Student: The target is beta-hydroxyacyl-ACP dehydratase: MQFSIPRDHPALPGHFPGQPIVPGVLLLERVFAAIAARAPVAGAAGPWRLPQVKFLQPLLPGQVARVELDGGDGGRWRFRVLRGDALLASGEVRA

The starting binder is this nanobody: DVQLVESGGGLVQAGGSLRLSCAASGFTLRAFLMYWGRQAPGKGREWVSGIFSDDDSTAYASSVKGRFTISRDNAKNTLYLQMNNLKPEDTALYYCARFAWDYRSGEYEVHRHWGQGTQVTVSS

This is the structural model for those sequences.
């Protein structure tokens, strides 16, 4: 699932004036949507927990990123957020 | 108080259309990932469609893609679901939800605030 965050996103002004960086929670919104689109029952289920989340490199506004998912058995998903070959974030979701 | 109030449900024949509304109060709808879910009789809830907090990017469950359109009006703080070419299997209680992250005990949790729902019934 590819996405980009526009330069005028309302969360960006508080994330370093002059050099805006996409907040990690916006990447996690995209992870949620990728899981929900693939597994709609899991997407509507109760609280999700993220026991592992690593934010490794920043995503700048306008850069294209994508979500890659593995798993889904038993409500367990591993995710990666990538910009080309660069790993931006990774973790595990327990839905 | 966060409140979500759905409306616009009803009885419609297969092939018909409905537009659902979700009026939000107690928060700015634009700031959150918003989505529609549904619960058919005797089944669990399922996610239908979401609209992101960015530039109104959207996502859909495969069962509704191409038939349903999520949108929002930020000035009215209202979320919409346009449902076209309705099928009997779309019969469900439809509800809107706010996606919210929360950090507790050293990890992130996703919490959702739900509306009460609006019934959609599609007759064959």
């Amino acid at each position: 699932m590819q996405f980009s965050i526009p330069r005028d996103h309302p969360a960006l002004p508080g994330h370093f004036p002059g050099q805006p960086i996409v907040p990690g929670v916006l990447l996690l919104e995209r992870v949620f949507a990728a899981i929900a689109a693939r597994a709609p029952v899991a997407g509507a289920a109760g609280p999700w927990r993220l026991p592992q989340v690593k934010f490794l490199q920043p995503l700048l506004p306008g850069q294209v990123a994508r979500v890659e998912l593995d798993g889904g058995d038993g409500g367990r998903w591993r995710f990666r957020v990538l910009r080309g070959d660069a790993l931006l974030a990774s973790g595990e979701v327990r839905a | 108080d966060v409140q979500l109030v759905e409306s616009g449900g009803g009885l419609v024949q297969a092939g018909g259309s409905l537009r659902l509304s979700c009026a939000a109060s107690g928060f700015t709808l634009r700031a959150f990932l918003m989505y529609w879910g549904r619960q058919a009789p005797g089944k669990g809830r399922e996610w239908v469609s979401g609209i992101f907090s960015d530039d109104d990017s959207t996502a859909y469950a495969s069962s509704v893609k191409g038939r349903f359109t999520i949108s929002r009006d930020n000035a009215k703080n209202t979320l919409y679901l346009q449902m076209n070419n309705l099928k009997p299997e779309d019969t469900a209680l439809y509800y809107c939800a706010r996606f919210a992250w929360d950090y507790r005990s050293g990890e992130y949790e996703v919490h959702r605030h739900w509306g009460q729902g609006t019934q959609v019934t599609v007759s064959s």

All structures and outcomes here are computed predictions, and none has been tested experimentally.

Suppose the first round introduces L33R into the binder. What happens to binding?

Tutor: Predicted binding decreases. L33, in CDR1, rests against target E29 and F32, whereas the arginine variant has no reliable pose. A long, charged side chain may fit poorly beside that aromatic ring. The start remains the parent sequence.

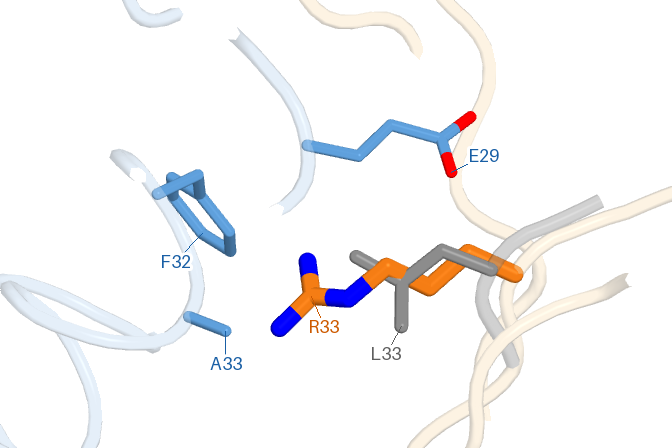
L33R near target E29, F32 and A33, with the old side chain gray, the new one orange and target residues blue. The close-ups each come from a single predicted structure, whose polar contacts are dashed; a bond that most other predictions lack is treated as absent in the text.

Student: Does the version with F52N, D54E and S57Q in CDR2 bind better than the parent sequence?

Tutor: No, it is predicted to bind far more poorly. Binder F52 lies against target R30 and A33, while binder D54 and S57 make a salt bridge and a hydrogen bond to that arginine. The variant cannot be placed confidently, and the three effects cannot be separated.

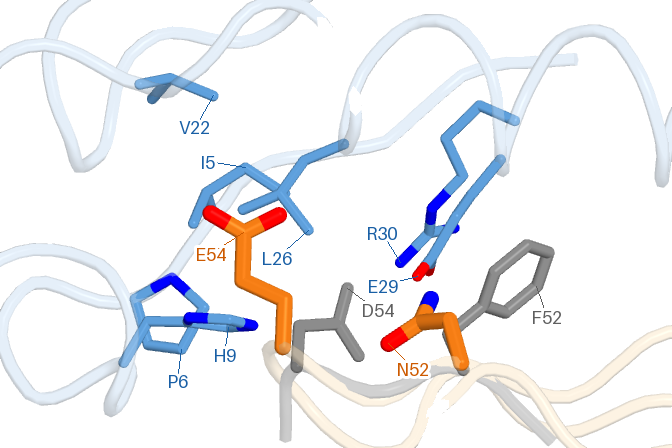
D54E and F52N laid onto the earlier pose, near target P6, H9, E29 and R30.

Student: What do L33Y, V110Y and R112A do to affinity?

Tutor: They lower predicted affinity. In CDR3, V110 packs and pairs backbones with target W48, and binder R112 hydrogen-bonds to the target backbone at A45 and G46. No dependable pose emerges, so crowding by the tyrosines and loss of the arginine's bonds are only possibilities.

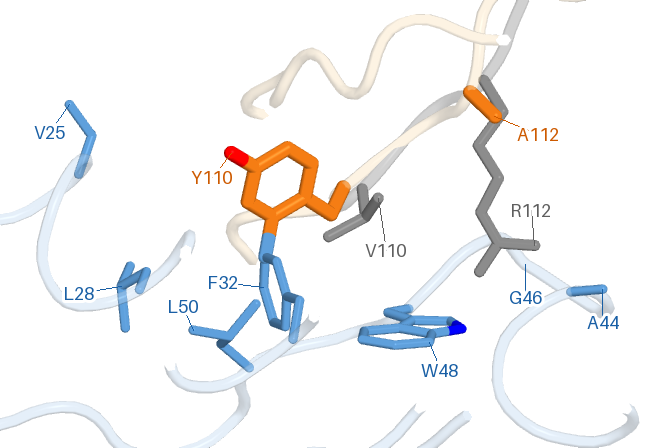
V110Y and R112A near target F32, G46 and W48.

Student: What is the consequence of F52M, Y108R and R112K?

Tutor: Decline, by prediction. Binder Y108, in CDR3, touches target V53 and pairs backbones with target L50. Removing two aromatic rings plausibly costs nonpolar packing, but the variant's placement is too uncertain to tell.

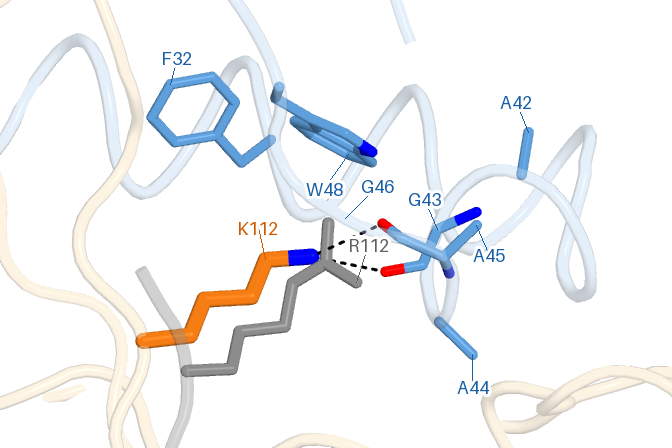
R112K near target G43, A45, G46 and W48.

Student: Gain, loss or no change from F52E alone?

Tutor: A large predicted loss, with no convincing pose. Glutamate might seem a natural partner for target R30, but it replaces the ring covering target A33 and brings negative charge near target E29. This spot appears to need nonpolar contact.

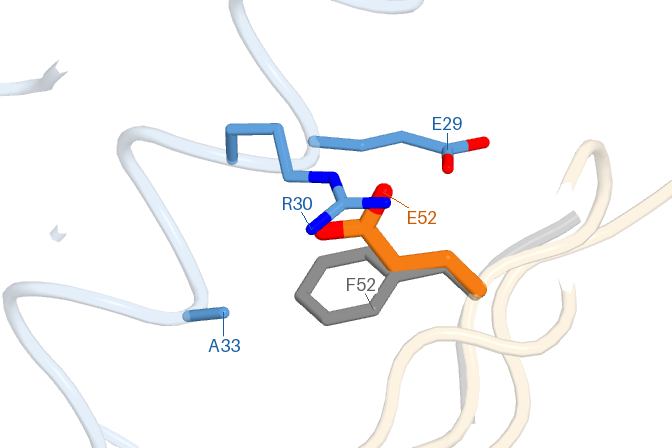
F52E laid onto the earlier pose, beside target E29, R30 and A33.

Student: If I introduce R112K by itself, what happens to binding?

Tutor: Predicted binding stays put. Lysine still hydrogen-bonds to the target backbone, at G43 and A45 instead of A45 and G46, so one flexible donor seems to replace another. This suggests that the fourth round's decline owes more to F52M or Y108R.

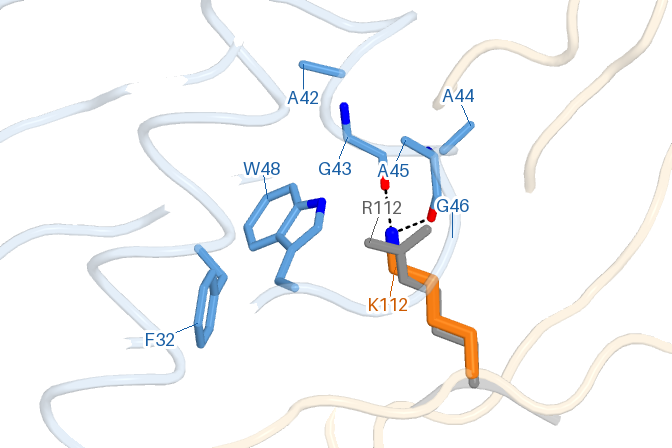
R112K beside target G43, A45 and G46.

Student: Is the S53H version a better binder?

Tutor: No, they are predicted to be on par. Binder S53, in CDR2, hydrogen-bonds with target H9 and E29. Histidine keeps both partners and also leans on H9, but the extra contact brings no clear benefit. The parent sequence is still the start.

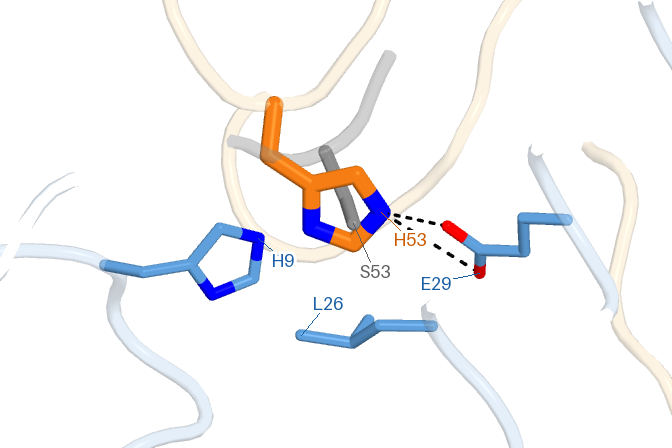
S53H beside target H9, L26 and E29.

Student: What does D54G do to affinity?

Tutor: It raises predicted affinity and joins the parent sequence. Binder D54 touches target P6, hydrogen-bonds to H9 and forms a salt bridge with R30, while glycine only grazes target H9 and P10. The pose shifts, however, bringing binder D55 against target H9 and giving binder S53 a backbone hydrogen bond with target E29. Glycine's small size and flexibility may let CDR2 settle better.

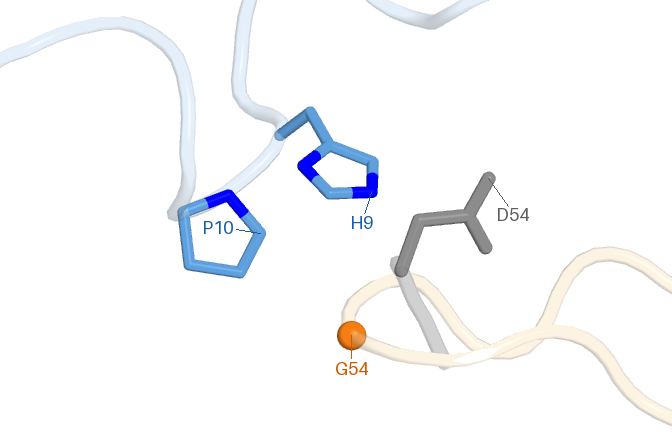
D54G near target H9 and P10, with the old binder laid onto the new pose.

Student: How would you sum up F52R?

Tutor: Decline, and a steep one in the predictions. Binder F52 now lies across target E29, R30 and A33, and the arginine variant finds no trustworthy pose. Both charges fare badly here, perhaps because each meets a like charge on the target while giving up nonpolar packing.

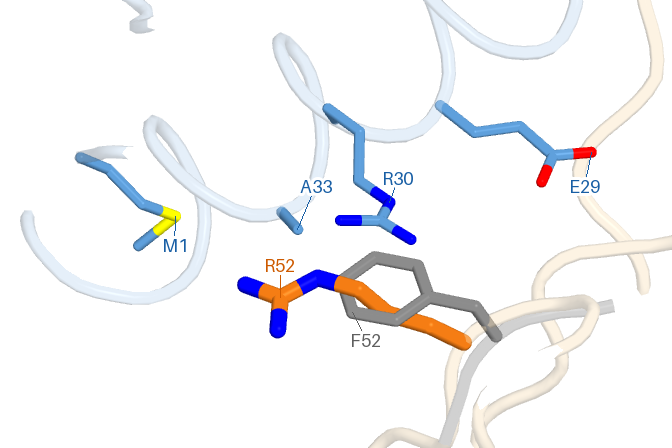
F52R near target E29, R30 and A33.

Student: Gain, loss or no change from F52E, G54Q and Y108F?

Tutor: A large predicted loss. Binder G54 gains a side chain, and Y108, now against target L28 and L50, loses its hydroxyl, but the new contacts are uncertain. F52E is very damaging alone and could account for the result, so this says little about Y108F.

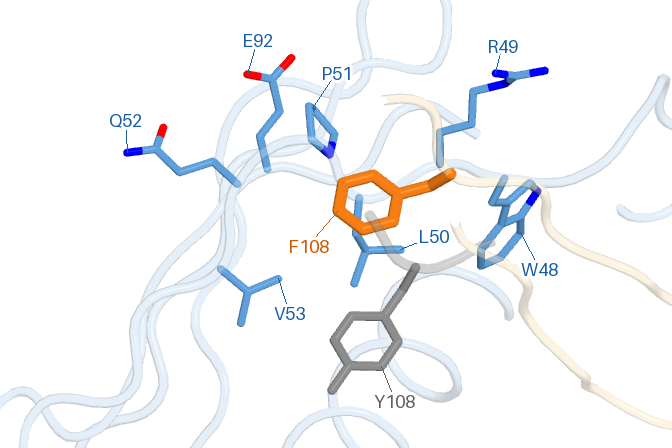
Y108F laid onto the earlier pose, near target L50, P51 and V53.

Student: Suppose I introduce G54E. What happens to binding?

Tutor: Predicted binding decreases. Glutamate presses on target H9 and P10, which glycine only brushes, but binder S53 loses its backbone hydrogen bond with H9 and binder D55 leaves target P6. A side chain here seems to disturb its neighbours.

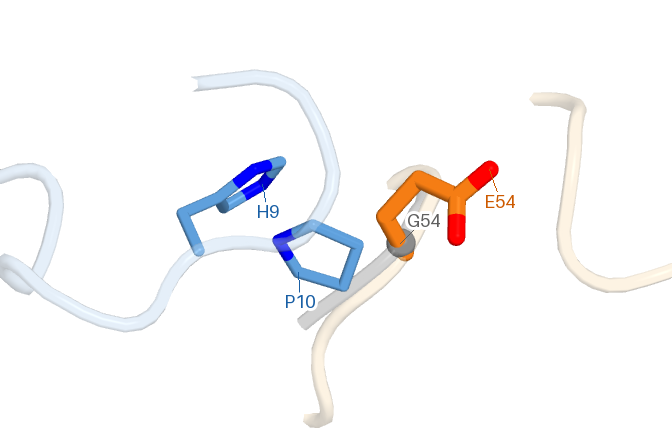
G54E beside target H9 and P10.

Student: Does the version with L33D, S57G and W101L beat the parent sequence?

Tutor: No, it is modelled as a poorer binder. In a shifted pose, binder D33 forms a salt bridge with target R30, but loses leucine's contact with target A33 and sits near the like charge of E29. Binder G57 gives up a faint touch on target R30. In CDR3, L101 keeps tryptophan's contact with target F32 but not E29. Charge repulsion may contribute, though no substitution is isolated.

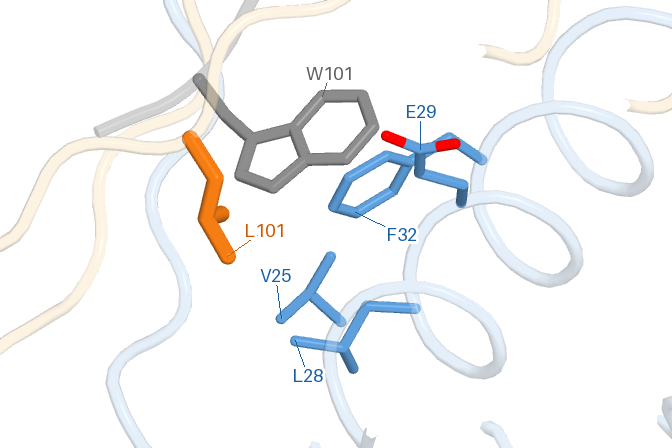
W101L near target V25, L28, E29 and F32.

Student: What do L33K, F52N and S57L do to affinity?

Tutor: They lower predicted affinity sharply and leave no reliable pose. Binder L33 and F52 both cover the target helix at E29 and A33, while binder S57 hardly reaches it. Making those two nonpolar residues polar is a likely cause.

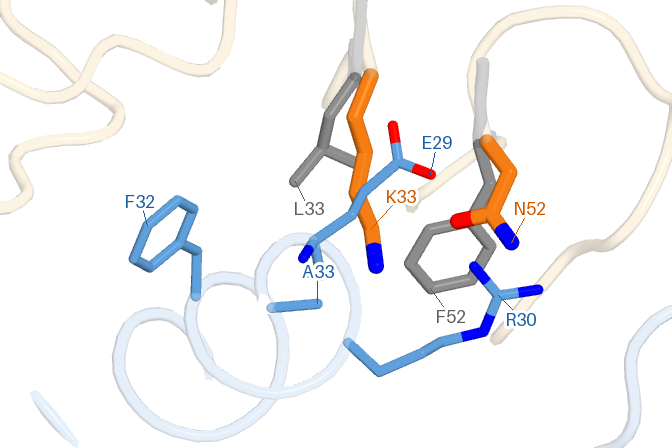
L33K and F52N laid onto the earlier pose, near target E29, R30, F32 and A33.

Student: Can you give me a verdict on F52D?

Tutor: Decline, predicted to be large. The ring's packing on target E29, R30 and A33 is gone, and no confident arrangement replaces it. Like glutamate, aspartate is probably costly to strip of water and bury here.

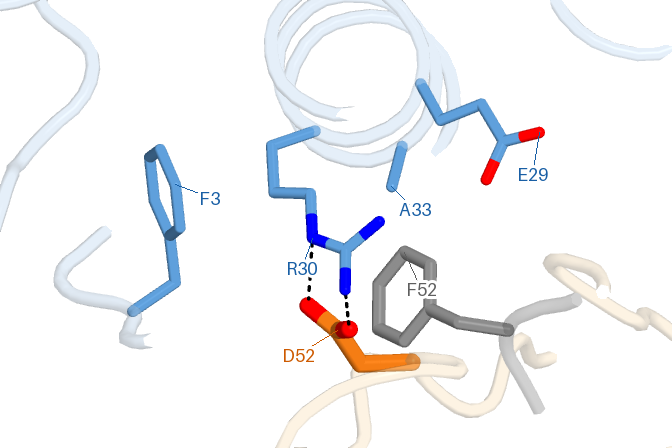
F52D near target E29, R30 and A33.

Student: Gain, loss or no change from L33I, W101L and V110I?

Tutor: A predicted loss. Binder I33 keeps target E29 but loses A33, binder L101 trades target E29 and F32 for V25 and L28, and binder I110 adds target L50 to F32 and W48. Binder S53 also loses a backbone hydrogen bond. These mixed changes do not clearly explain the result.

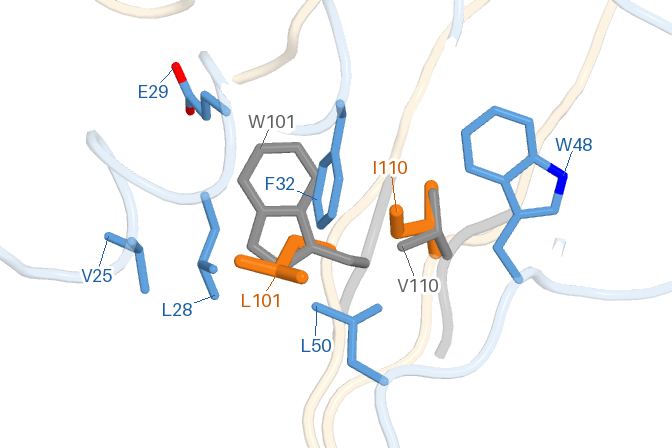
V110I and W101L near target V25, L28, F32, W48 and L50.

Student: If I introduce F52V, what happens to binding?

Tutor: Predicted binding holds steady. Valine keeps only target R30 of the ring's three partners, while the binder's own R30 gains a salt bridge with target D8. Nonpolar character may therefore matter more here than an aromatic ring. The parent sequence keeps F52.

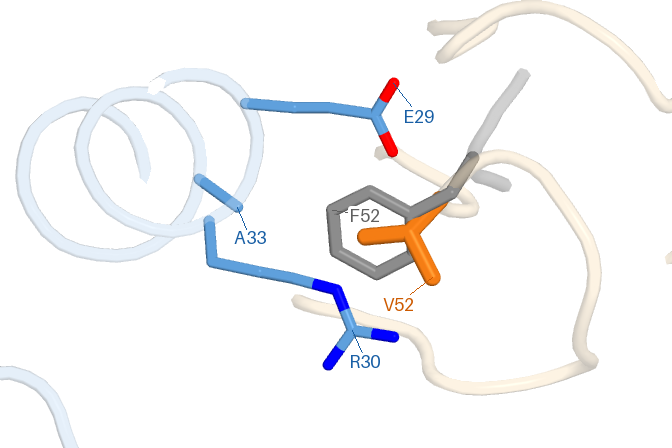
F52V beside target E29, R30 and A33.

Student: Is the version with L33Y, W101L and R112Q a better binder?

Tutor: Yes, it is predicted to be better, and all three enter the parent sequence. Binder Y33 keeps target E29 but not A33, and binder L101 moves from target E29 and F32 to the nonpolar V25 and L28. Binder Q112 exchanges arginine's packing on target W48 for a hydrogen bond to the A45 backbone. Framework W47 also gains contacts at target P40 and G43. L33Y and W101L both appear in poorer variants too, so their value may depend on context.

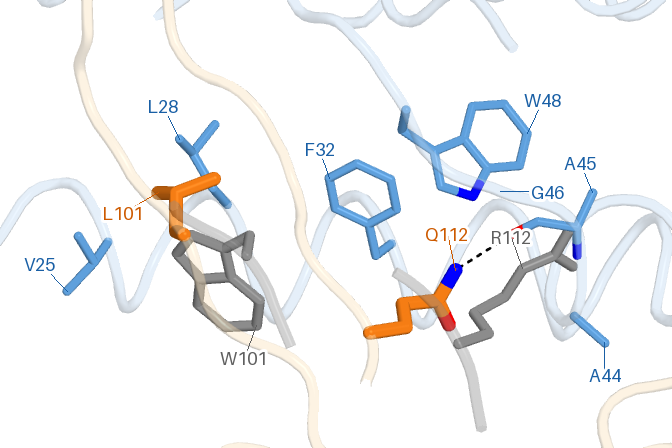
R112Q and W101L near target V25, L28, A45 and W48.

Student: What do S53H, G54K and D55S do to affinity?

Tutor: They lower predicted affinity greatly. The pose shifts, and binder H53 reaches target L26 but lacks serine's backbone hydrogen bonds with H9 and E29. Binder K54 meets target P10, and binder S55 loses aspartate's contact with target P6 and its salt bridge with R30. Since S53H alone is neutral in an earlier parent sequence, suspicion leans toward the other two.

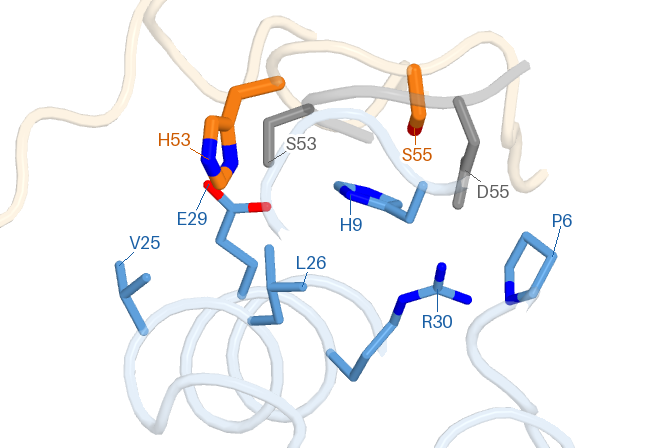
S53H and D55S near target P6, H9, L26, E29 and R30.

Student: Gain, loss or no change from F99L, L101I and Y108W?

Tutor: A predicted gain, and these CDR3 substitutions are carried forward. Binder L99 still touches target F32, and binder I101 adds target E29 to V25 and L28. Binder W108 keeps tyrosine's target partners, L28, L50, V53 and F55, and the backbone pairing with L50. Binder Y33 and Y35 now reach target F32, although binder W47 leaves target P40 and G43. The larger ring may cover its nonpolar patch more fully, but the credit belongs to the set.

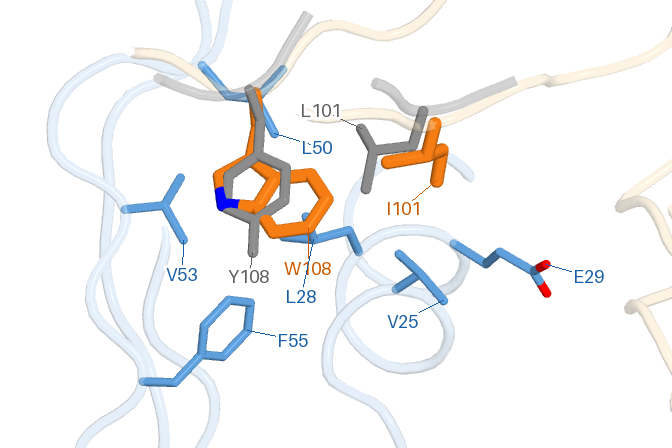
Y108W and L101I near target V25, L28, E29, L50, V53 and F55.

Student: Which design is best overall?

Tutor: The one carrying L33Y, D54G, F99L, W101I, Y108W and R112Q, which is predicted to bind far better than the start and has a confidently modelled interface: DVQLVESGGGLVQAGGSLRLSCAASGFTLRAFYMYWGRQAPGKGREWVSGIFSGDDSTAYASSVKGRFTISRDNAKNTLYLQMNNLKPEDTALYYCARLAIDYRSGEWEVHQHWGQGTQVTVSS

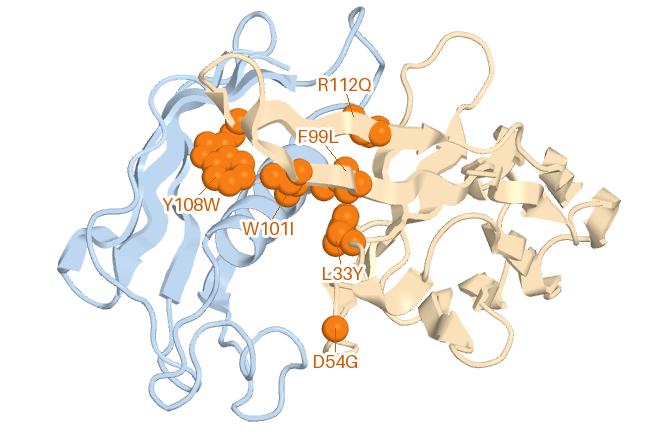
The whole final complex, with the target pale blue, the binder pale orange and side chains that differ from the start as orange spheres.

Student: What does this target want from a binder?

Tutor: The predictions favor nonpolar cover for the target helix from V25 to A37. Binder Y33, Y35, L99 and V110 gather around target F32, binder I101 meets target V25 and L28, and framework W47 rests on target A36 and A37. Binder position 52 needs a hydrophobic side chain, with phenylalanine and valine about equal.

Next to the helix, they favor a large aromatic at binder 108, against target L28, L50, V53 and F55, with binder 108 and 110 pairing backbones with target L50 and W48. Polar contacts complete the interface: binder S53 bonds with target H9 and E29, and binder E107 pairs with target R49. Glycine does best among the residues tried at binder 54, and binder 112 need not be charged.

In the binder, the predictions argue against charge at 52 above all, and also against charge at 33 and long or charged side chains at 54. A nearby opposite charge on the target is not enough reason to give up nonpolar packing.